# A nanobody against a peptidase C14 caspase domain, substitution by substitution

The surface covered by this nanobody was built from two helices, a short piece of strand and the adjoining loops of a peptidase C14 caspase domain-containing protein. It offered a patch of aromatic side chains bordered by polar and charged ones. All structures and binding changes described here came from computation, and none was measured.

Target sequence: MKRSLHIGINDYPGTNSDLSGCVNDANDWLAALDARGFQTTLLVDGQATKSKMQETIATLIGETGRDDIGVITFSGHGTWVPDDNSDEPDGRDEALCPYDINEGHVLIDDELYELFCERKRGARIILISDSCHSGTVTRMADILPGTRTRSGLAQKIRFLAPEIFLKGDKERLVRARQVENMRAHAKIRAAAVLMAGCKDNEYSYDANFNGRPNGAFTFVALKALEQLPVNATYKEWLQKIRQSLPHVQYPQTPQLSGSYEQRCKWLVFSE

Starting nanobody: QVQLQESGGGLVQPGGSLRLSCAASGTGVLGLYMGWYRQAPGKERELVASIIGSTLPEYAESVEGRFTISRDNVKNTLYLQMNSLKPEDTAMYYCRDETTGSWGQGTQVTVSS

The predicted pose of the binder on its target:
């Protein structure tokens, strides 16, 4: 069985931080996986609430049995929140931003990890993420004005600063400010393969190519995928992507996480 | 602020070859995604070839197998090698940064006996 879930969020109501390329990314990933015989599911914008993301991820994992493959793609804002589970916060919890982020709904790394831990033995679960978890509201403003193209198109990063959605929670906002400059690891733990659009300390860019918006990682990854040999591994796919990224226009370095077997022996999108 | 300048056009006989160059100046960097376009008299400008980075080219059906797009990141120059030229390849050729939408000024290619 081959199943995939494609999540793309441009619209972030109440945040003044909308993106342009994420719904296109989700549809482009859907088309690529559909052409490879996957049964696809799509969540875009208002469909991609926290509860709906959790439900659909859990369903995909529960239906992916031994010798099956499940693929999840996420294009949207990443963020972090202060760690709530100690008397003294030691750092940050990395998170994905659902559509309803401005209502306080955040999908944190630990919640994702618990969903992935429910995978069956021998099931292949692949996560592809085009977002970033590093940044501040100051860096968002500084990057956007300074990265305009000659055509006037602004390049945005896929990061939503915690101050934007914590503004109604004074206790968490104070704690967020206390840990804002601590170095955080922007890494979502997966029980299988994780392909990410950037390093922990980098941005993922919400880009535009020939008038059509896409994440820079997603655009390059899909073009590289089209040119891979039939029996390519995930490592070979990453190597092809890295011939184009990082670039001075998009200084992001795509990453691949997993065991040696998962990275170097598993064939791309094969069960 | 990036300026693109094409060169290498000229008059050539059918079956001949030319190599076009597109150099970036000013702040000096070719974009991640670059393209070559052409415009024949009385026709709309059309994509001929594009490339992402150095290794992901795409070609129009009419030129596939005859034209090769490439780039030299040290010289900061995009190339179009045109072989087996035909009279229908006669056009003004332009390079474009596909991210910014910036165009070069063009170089004329004429294929005639």
């Amino acid at each position: 069985m081959k199943r995939s879930l494609h999540i793309g969020i441009n619209d972030y109501p109440g945040t003044n931080s909308d993106l342009s390329g994420c719904v296109n990314d989700a549809n482009d990933w859907l088309a690529a996986l559909d052409a490879r015989g996957f049964q696809t599911t799509l969540l875009v914008d208002g469909q991609a609430t926290k509860s709906k993301m959790q439900e659909t991820i859990a369903t995909l994992i529960g239906e992916t049995g031994r010798d099956d493959i499940g693929v999840i793609t996420f294009s949207g804002h990443g963020t972090w929140v202060p760690d709530d589970n100690s008397d003294e916060p030691d750092g940050r919890d990395e998170a994905l931003c659902p559509y309803d982020i401005n209502e306080g709904h955040v999908l944190i790394d630990d919640e994702l990890y618990e969903l992935f831990c429910e995978r069956k033995r021998g099931a292949r679960i692949i996560l592809i993420s085009d977002s970033c978890h590093s940044g501040t509201v100051t860096r968002m403003a500084d990057i956007l004005p300074g990265t305009r193209t000659r055509s006037g198109l602004a390049q945005k990063i896929r990061f939503l600063a915690p101050e934007i959605f914590l503004k109604g929670d004074k206790e968490r906002l104070v704690r967020a400010r206390q840990v804002e400059n601590m170095r955080a690891h922007a890494k979502i733990r997966a029980a299988a393969v994780l392909m990410a659009g950037c390093k922990d300390n980098e941005y993922s860019y919400d880009a535009n190519f020939n008038g059509r918006p896409n994440g820079a990682f997603t655009f390059v990854a899909l073009k590289a995928l089209e040119q891979l040999p039939v029996n390519a591994t995930y490592k070979e796919w990453l190597q092809k992507i890295r011939q184009s990224l990082p670039h001075v226009q998009y200084p992001q370095t795509p990453q691949l996480s997993g065991s040696y077997e998962q990275r170097c022996k598993w064939l791309v999108f094969s069960e | 602020q990036v300026q693109l300048q094409e060169s290498g056009g000229g008059l050539v006989q059918p079956g001949g070859s030319l190599r076009l160059s597109c150099a970036a100046s000013g702040t000096g960097v070719l974009g991640l995604y670059m393209g070559w376009y052409r415009q024949a008299p009385g026709k709309e400008r059309e994509l001929v070839a594009s490339i992402i980075g150095s290794t992901l080219p795409e070609y129009a059906e009419s030129v596939e197998g005859r034209f090769t797009i490439s780039r030299d990141n040290v010289k900061n120059t995009l190339y179009l090698q045109m072989n087996s030229l035909k009279p229908e390849d006669t056009a003004m050729y332009y390079c474009r940064d596909e991210t910014t939408g910036s165009w070069g000024q063009g170089t004329q290619v004429t294929v005639s006996s």

Residues are numbered sequentially along each chain, without an antibody numbering scheme. In the starting model, the binder's CDR1 lay against target F209, F219 and the H247–Y250 loop. CDR2 rested on the helices carrying target K223 and S244, while CDR3 reached target N210, Q249 and Y250. Each step was compared with the baseline, the best design up to that point.

## Step 1: L32→V + G53→Q

With L32→V + G53→Q, the binder was expected to bind far less tightly. In CDR1, L32 had packed against target F209, S244, H247 and Y250, with backbone hydrogen bonds to H247 and Q249. G53, in CDR2, had only grazed target S244. The variant could not be placed reliably on the target, so its contacts were unknown. Valine may have been too short, or glutamine too bulky, and neither was kept.

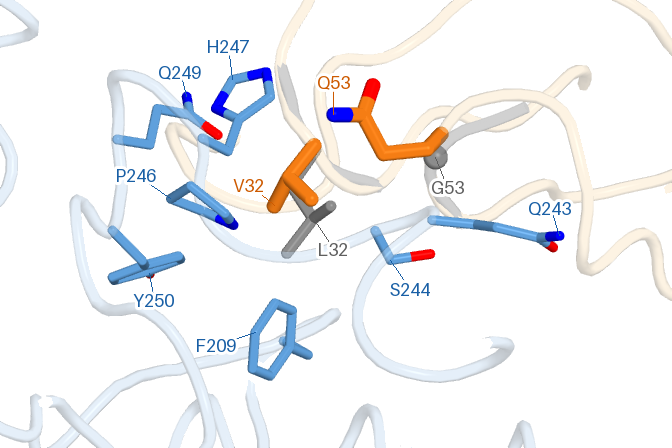
L32→V + G53→Q near target F209, S244, H247 and Y250, with old side chains gray, new ones orange and target residues blue. The close-ups each come from a single predicted structure, whose polar contacts are dashed; the text follows the consensus of the predictions, so the two can differ.

## Step 2: G31→S + G101→L

Predicted affinity improved after G31→S + G101→L. In CDR1, G31 had only brushed target H247 and Q249, whereas the serine hydrogen-bonded to Q249. In CDR3, G101 had made no consistent contact, whereas the leucine packed against target N210. Binder V29 lost its packing on V248, and L30 its backbone hydrogen bond to H247. The new contacts apparently outweighed those losses, although the credit could not be divided. Both substitutions entered the baseline.

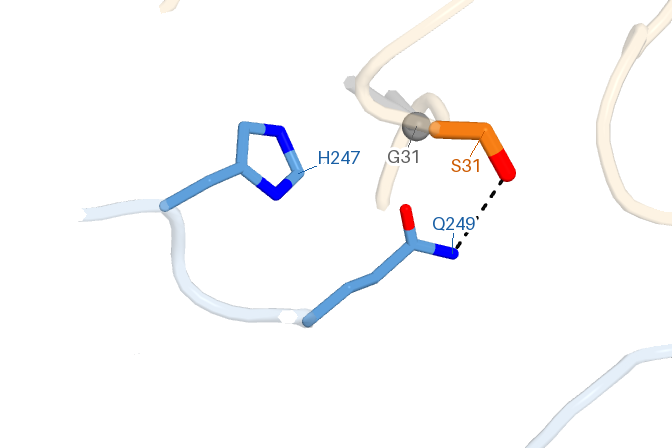
G31→S beside target H247 and Q249.

## Step 3: Y33→W + E58→T

As for Y33→W + E58→T, the modelled binder ended up binding much worse. Y33 in CDR1 had packed against target F209 and F219; tryptophan kept both and added N210. E58 in CDR2 had formed a salt bridge with target K223, while sitting near the like charge of E226. Threonine made only glancing contact with K223 and Q227. Binder I52 gained a backbone hydrogen bond to target S244. The lost charge pair or the larger ring could have been responsible, and the baseline stayed as it was.

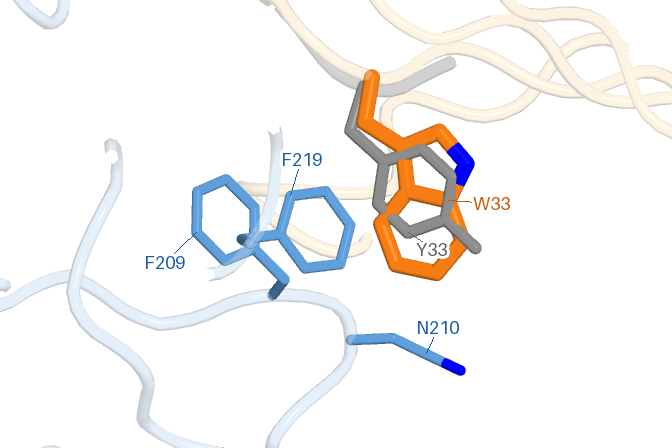
Y33→W among target F209, N210 and F219.

## Step 4: Y33→M + E58→N

The verdict predicted for Y33→M + E58→N was an impaired binder. Methionine still packed against target F209 and F219, but a flexible chain may have matched those rings less well than tyrosine. Asparagine at binder position 58 had no lasting contact, so the K223 salt bridge again disappeared. Either change might have explained the loss, and both were dropped.

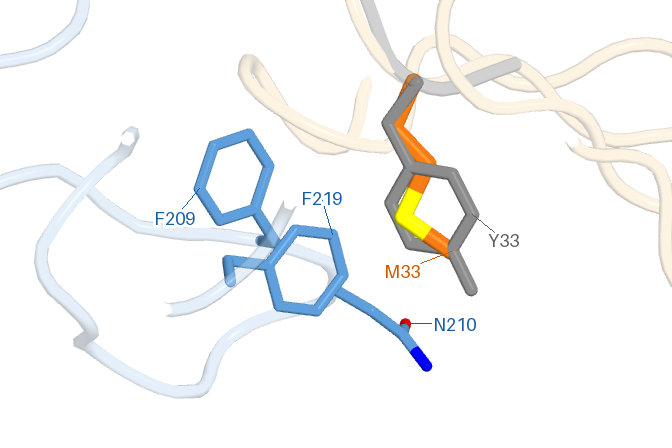
Y33→M with target F209, N210 and F219.

## Step 5: L32→Y

L32→Y left predicted affinity severely compromised. The leucine had sat among target F209, S244, H247 and Y250, its backbone bonded to Q249, and with tyrosine no dependable binding pose emerged. Here the effect belonged to one substitution. I inferred that the site suited a branched aliphatic side chain and could not accommodate a long, rigid phenol. Leucine stayed.

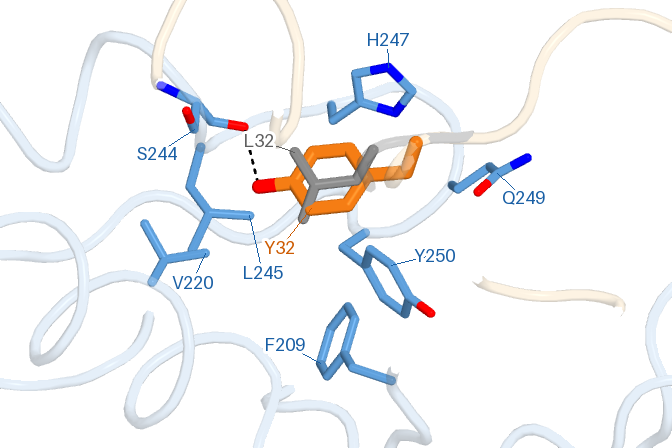
L32→Y in the site bordered by target F209, S244, H247 and Y250.

## Step 6: V29→E + E58→D

Introduced into the baseline, V29→E + E58→D produced a computed gain in binding. V29 in CDR1 had by then only skimmed target R150 and V248, and glutamate skimmed just V248, which explained little. Aspartate at binder position 58 preserved the salt bridge to target K223 and no longer lay close to E226. A shorter acid plausibly kept the attraction while easing the repulsion, though it was not tested alone. Both substitutions were carried forward.

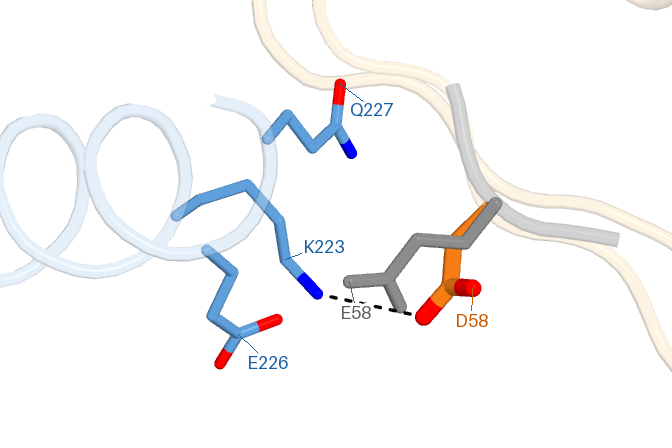
E58→D near target K223, E226 and Q227.

## Step 7: L56→W + P57→H

With L56→W + P57→H, binding was expected to be much weaker. L56 in CDR2 had packed against target K223, A224 and K240, spanning both helices. Tryptophan packed against K223 and Q227 and hydrogen-bonded to E226, giving up A224 and K240. Histidine retained the backbone hydrogen bond that P57 had made to target Q227.

Binder I52 gained a backbone bond to target S244, but D58 lost its salt bridge to K223. The large indole, or the removal of proline's constraint, may have reseated the loop. The pair was discarded.

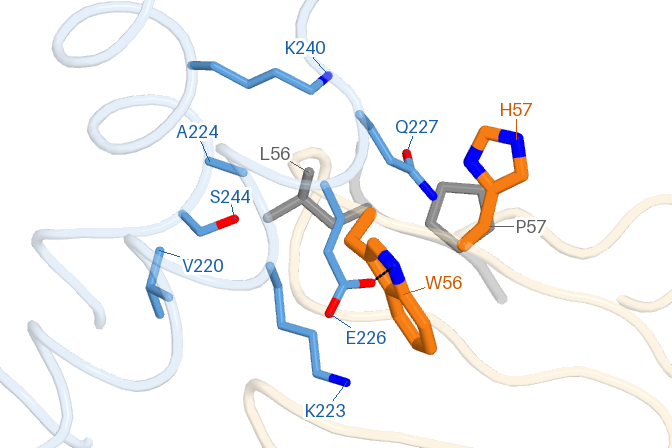
L56→W + P57→H with target K223, A224, E226, Q227 and K240.

## Step 8: L32→Y + T55→R

Modelled affinity was sharply reduced after L32→Y + T55→R. T55 in CDR2 had both packed against and hydrogen-bonded to target Q243, and L32 had occupied its site beside F209 and Y250. The variant gave no trustworthy pose. Since L32→Y had already done this alone, the step showed only that arginine did not rescue it. The baseline was unchanged.

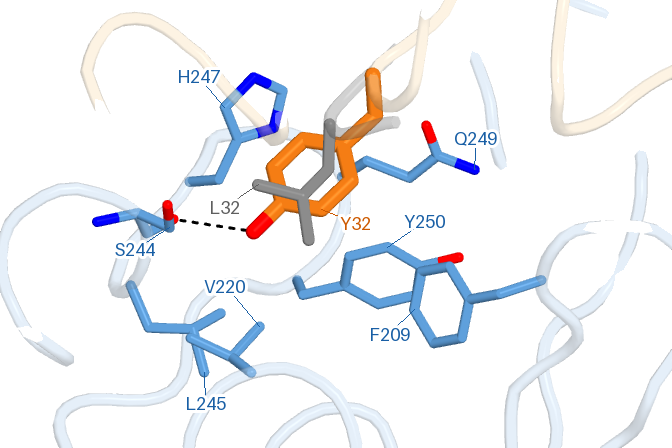
L32→Y with target F209, S244, H247, Q249 and Y250.

## Step 9: L56→Y + L101→H

As for L56→Y + L101→H, the binder came out far worse in predicted binding. The two leucines had held separate parts of the target, L56 against K223, A224 and K240, and L101 against N210. No convincing complex was obtained without them. A ring might have fitted poorly between the helices, but the histidine could also have contributed. Both leucines remained.

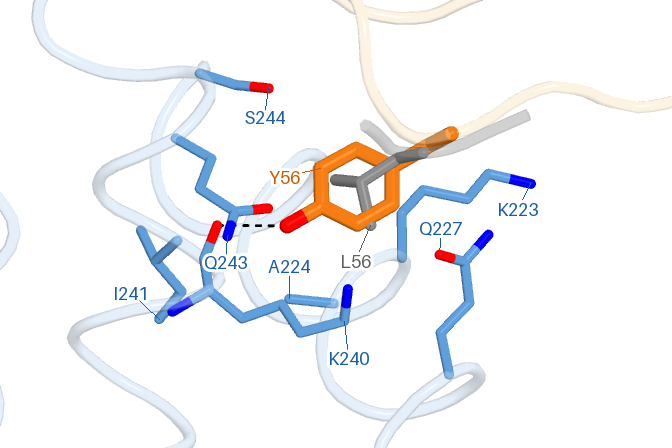
L56→Y amid target K223, A224, Q227 and K240.

## Step 10: Y33→W

On its own, Y33→W was predicted to give a badly impaired binder. As in step 3, tryptophan kept tyrosine's packing against target F209 and F219 and added N210. The contacts did not explain the loss; perhaps the indole fitted awkwardly, or the tyrosine hydroxyl mattered. Touching more of the target was evidently not enough, and tyrosine was retained.

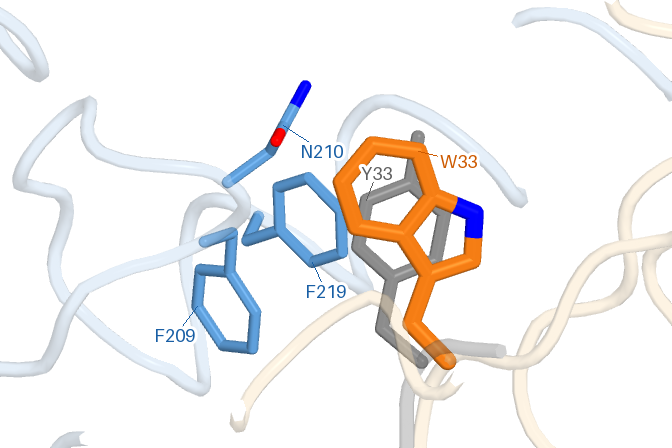
Y33→W against target F209, N210 and F219.

## Step 11: Y33→Q + G53→T

Computed affinity was heavily compromised by Y33→Q + G53→T. Glutamine packed against target F219 but lost tyrosine's contact with F209. Threonine packed against and hydrogen-bonded to target S244, which glycine had scarcely reached.

Elsewhere, binder E98 gained packing on N210, while T55 lost its hydrogen bond to Q243 and L56 its packing on K223. This suggested that CDR2 had shifted, on top of poorer coverage of the aromatic patch. Neither substitution was kept.

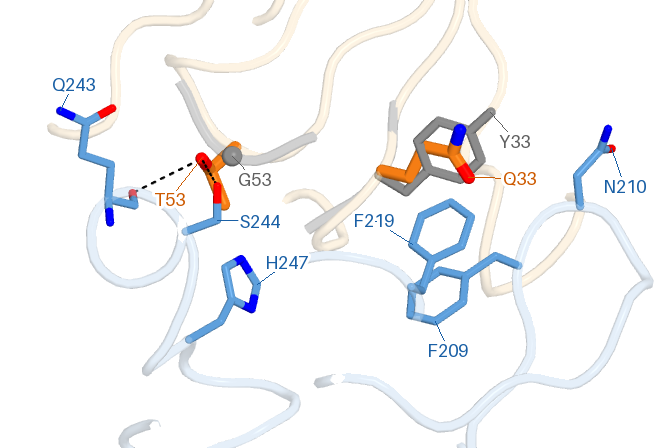
Y33→Q + G53→T near target F209, F219, Q243 and S244.

## Step 12: T99→V

In the baseline, T99→V brought a predicted gain in binding. T99 in CDR3 had by then made only light contact with target N208, F209, Q249 and Y250. Valine packed against L153 and F209. The two side chains are nearly the same shape, with a methyl replacing the hydroxyl, so the gain probably came from presenting a nonpolar group to nonpolar neighbours. V99 joined the baseline.

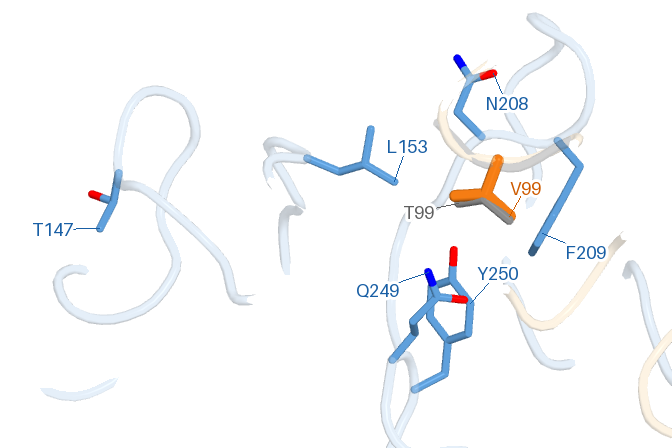
T99→V with target L153, N208, F209, Q249 and Y250.

## Step 13: L56→Q

With L56→Q, the binder was expected to bind far more weakly. Glutamine kept target A224, added packing on Q227 and a hydrogen bond to S244, and lost leucine's contacts with K223 and K240. Lysine side chains have long hydrocarbon stems, and leucine's fit against these was presumably worth more than the new polar bond. The substitution was dropped.

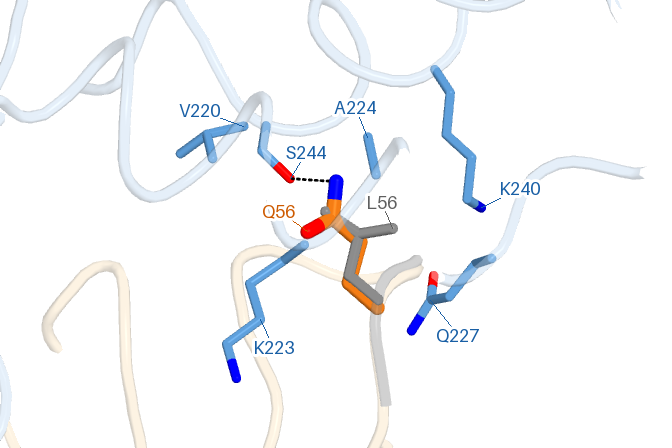
L56→Q among target K223, A224, Q227, K240 and S244.

## Step 14: G53→A

Predicted affinity fell after G53→A. Alanine packed against target S244, where glycine had made only a faint contact, so the contacts alone gave no reason for the loss. There may have been too little room for even a methyl, or the loop may have needed glycine's backbone freedom. Either reading also fitted the variants carrying glutamine and threonine here. Glycine stayed.

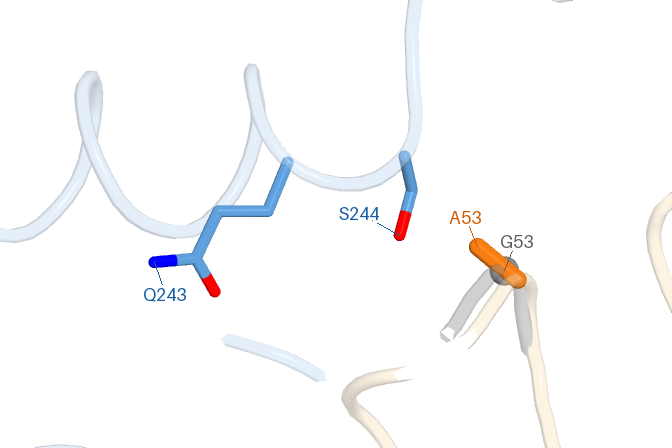
G53→A beside target Q243 and S244.

## Step 15: L32→S + L56→F

As for L32→S + L56→F, modelled binding ended up much worse. Serine removed most of the side chain that had packed against target F209, S244, H247 and Y250. Phenylalanine replaced the leucine that had fitted against K223, A224 and K240. The variant's position on the target was too uncertain to read contacts from, and the two effects could not be separated. Neither change was adopted.

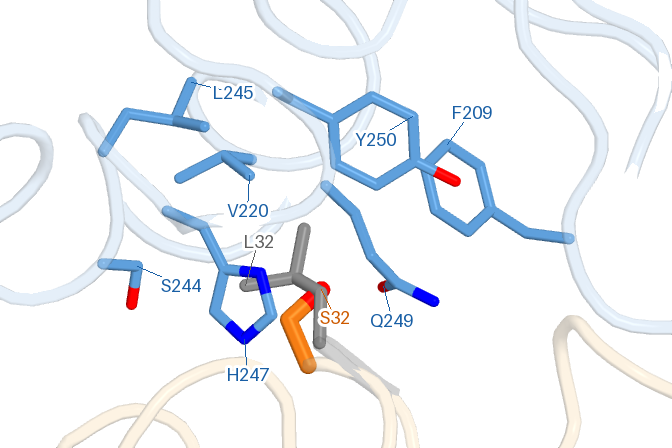
L32→S, with the variant laid onto the earlier design's pose, near target F209, S244, H247 and Y250.

## Step 16: I52→L + R96→G

The prediction for I52→L + R96→G was a weaker binder. In CDR2, leucine kept isoleucine's packing against target F219 and K223 and added V220, while binder L56 picked up Q227. In CDR3, glycine lost the hydrogen bond from R96 to target N210 and made no stable contact in its place. That was the more obvious cost, but it was not isolated. The baseline stood.

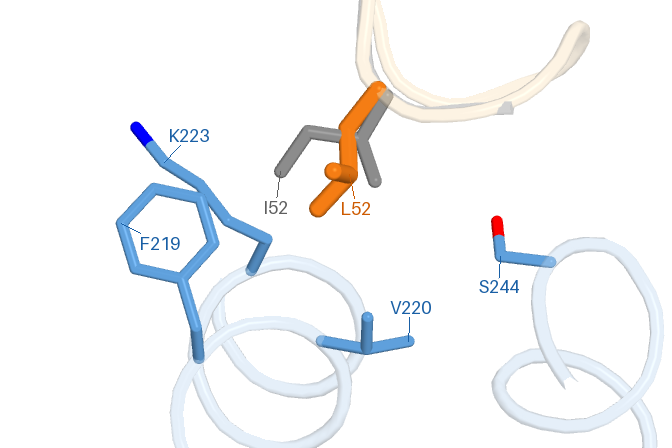
I52→L with target F219, V220, K223 and S244.

## The resulting design

The best design was the baseline from step 12, carrying V29→E + G31→S + E58→D + T99→V + G101→L. It was predicted to bind far better than the starting nanobody, with a confidently modelled interface.

Final nanobody: QVQLQESGGGLVQPGGSLRLSCAASGTGELSLYMGWYRQAPGKERELVASIIGSTLPDYAESVEGRFTISRDNVKNTLYLQMNSLKPEDTAMYYCRDEVTLSWGQGTQVTVSS

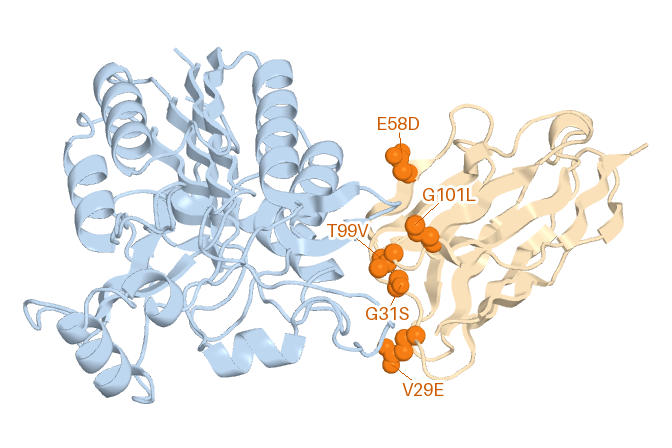
The whole final complex, with the target pale blue, the binder pale orange and side chains that differ from the start as orange spheres.

## What this target wanted from a binder

The predictions favored closely fitted side chains around target F209 and F219. Binder L32 sat among F209, S244, H247 and Y250, Y33 covered both phenylalanines, and I52 lay against F219 and K223. Position 99 preferred valine to threonine beside L153 and F209. Between the helices, the models favored leucine at binder position 56 and glycine at 53.

Around that core, the favored design paired a short acid, D58, with target K223, clear of E226. Binder S31 and the L32 backbone hydrogen-bonded to Q249, T55 to Q243, and the P57 backbone to Q227. Target N210 was held by R96, the E98 backbone, and packing from E98 and L101. None of these edge contacts was tested by a single substitution, and E29 had no clear role.

The substitutions to avoid, on single-change evidence, were L32→Y, Y33→W, L56→Q and G53→A. Every other replacement at those positions also appeared in a variant predicted to bind worse, as did every loss of the K223 salt bridge. Extra bulk or an additional hydrogen bond did not compensate, in these models, for disturbing a side chain that already fitted.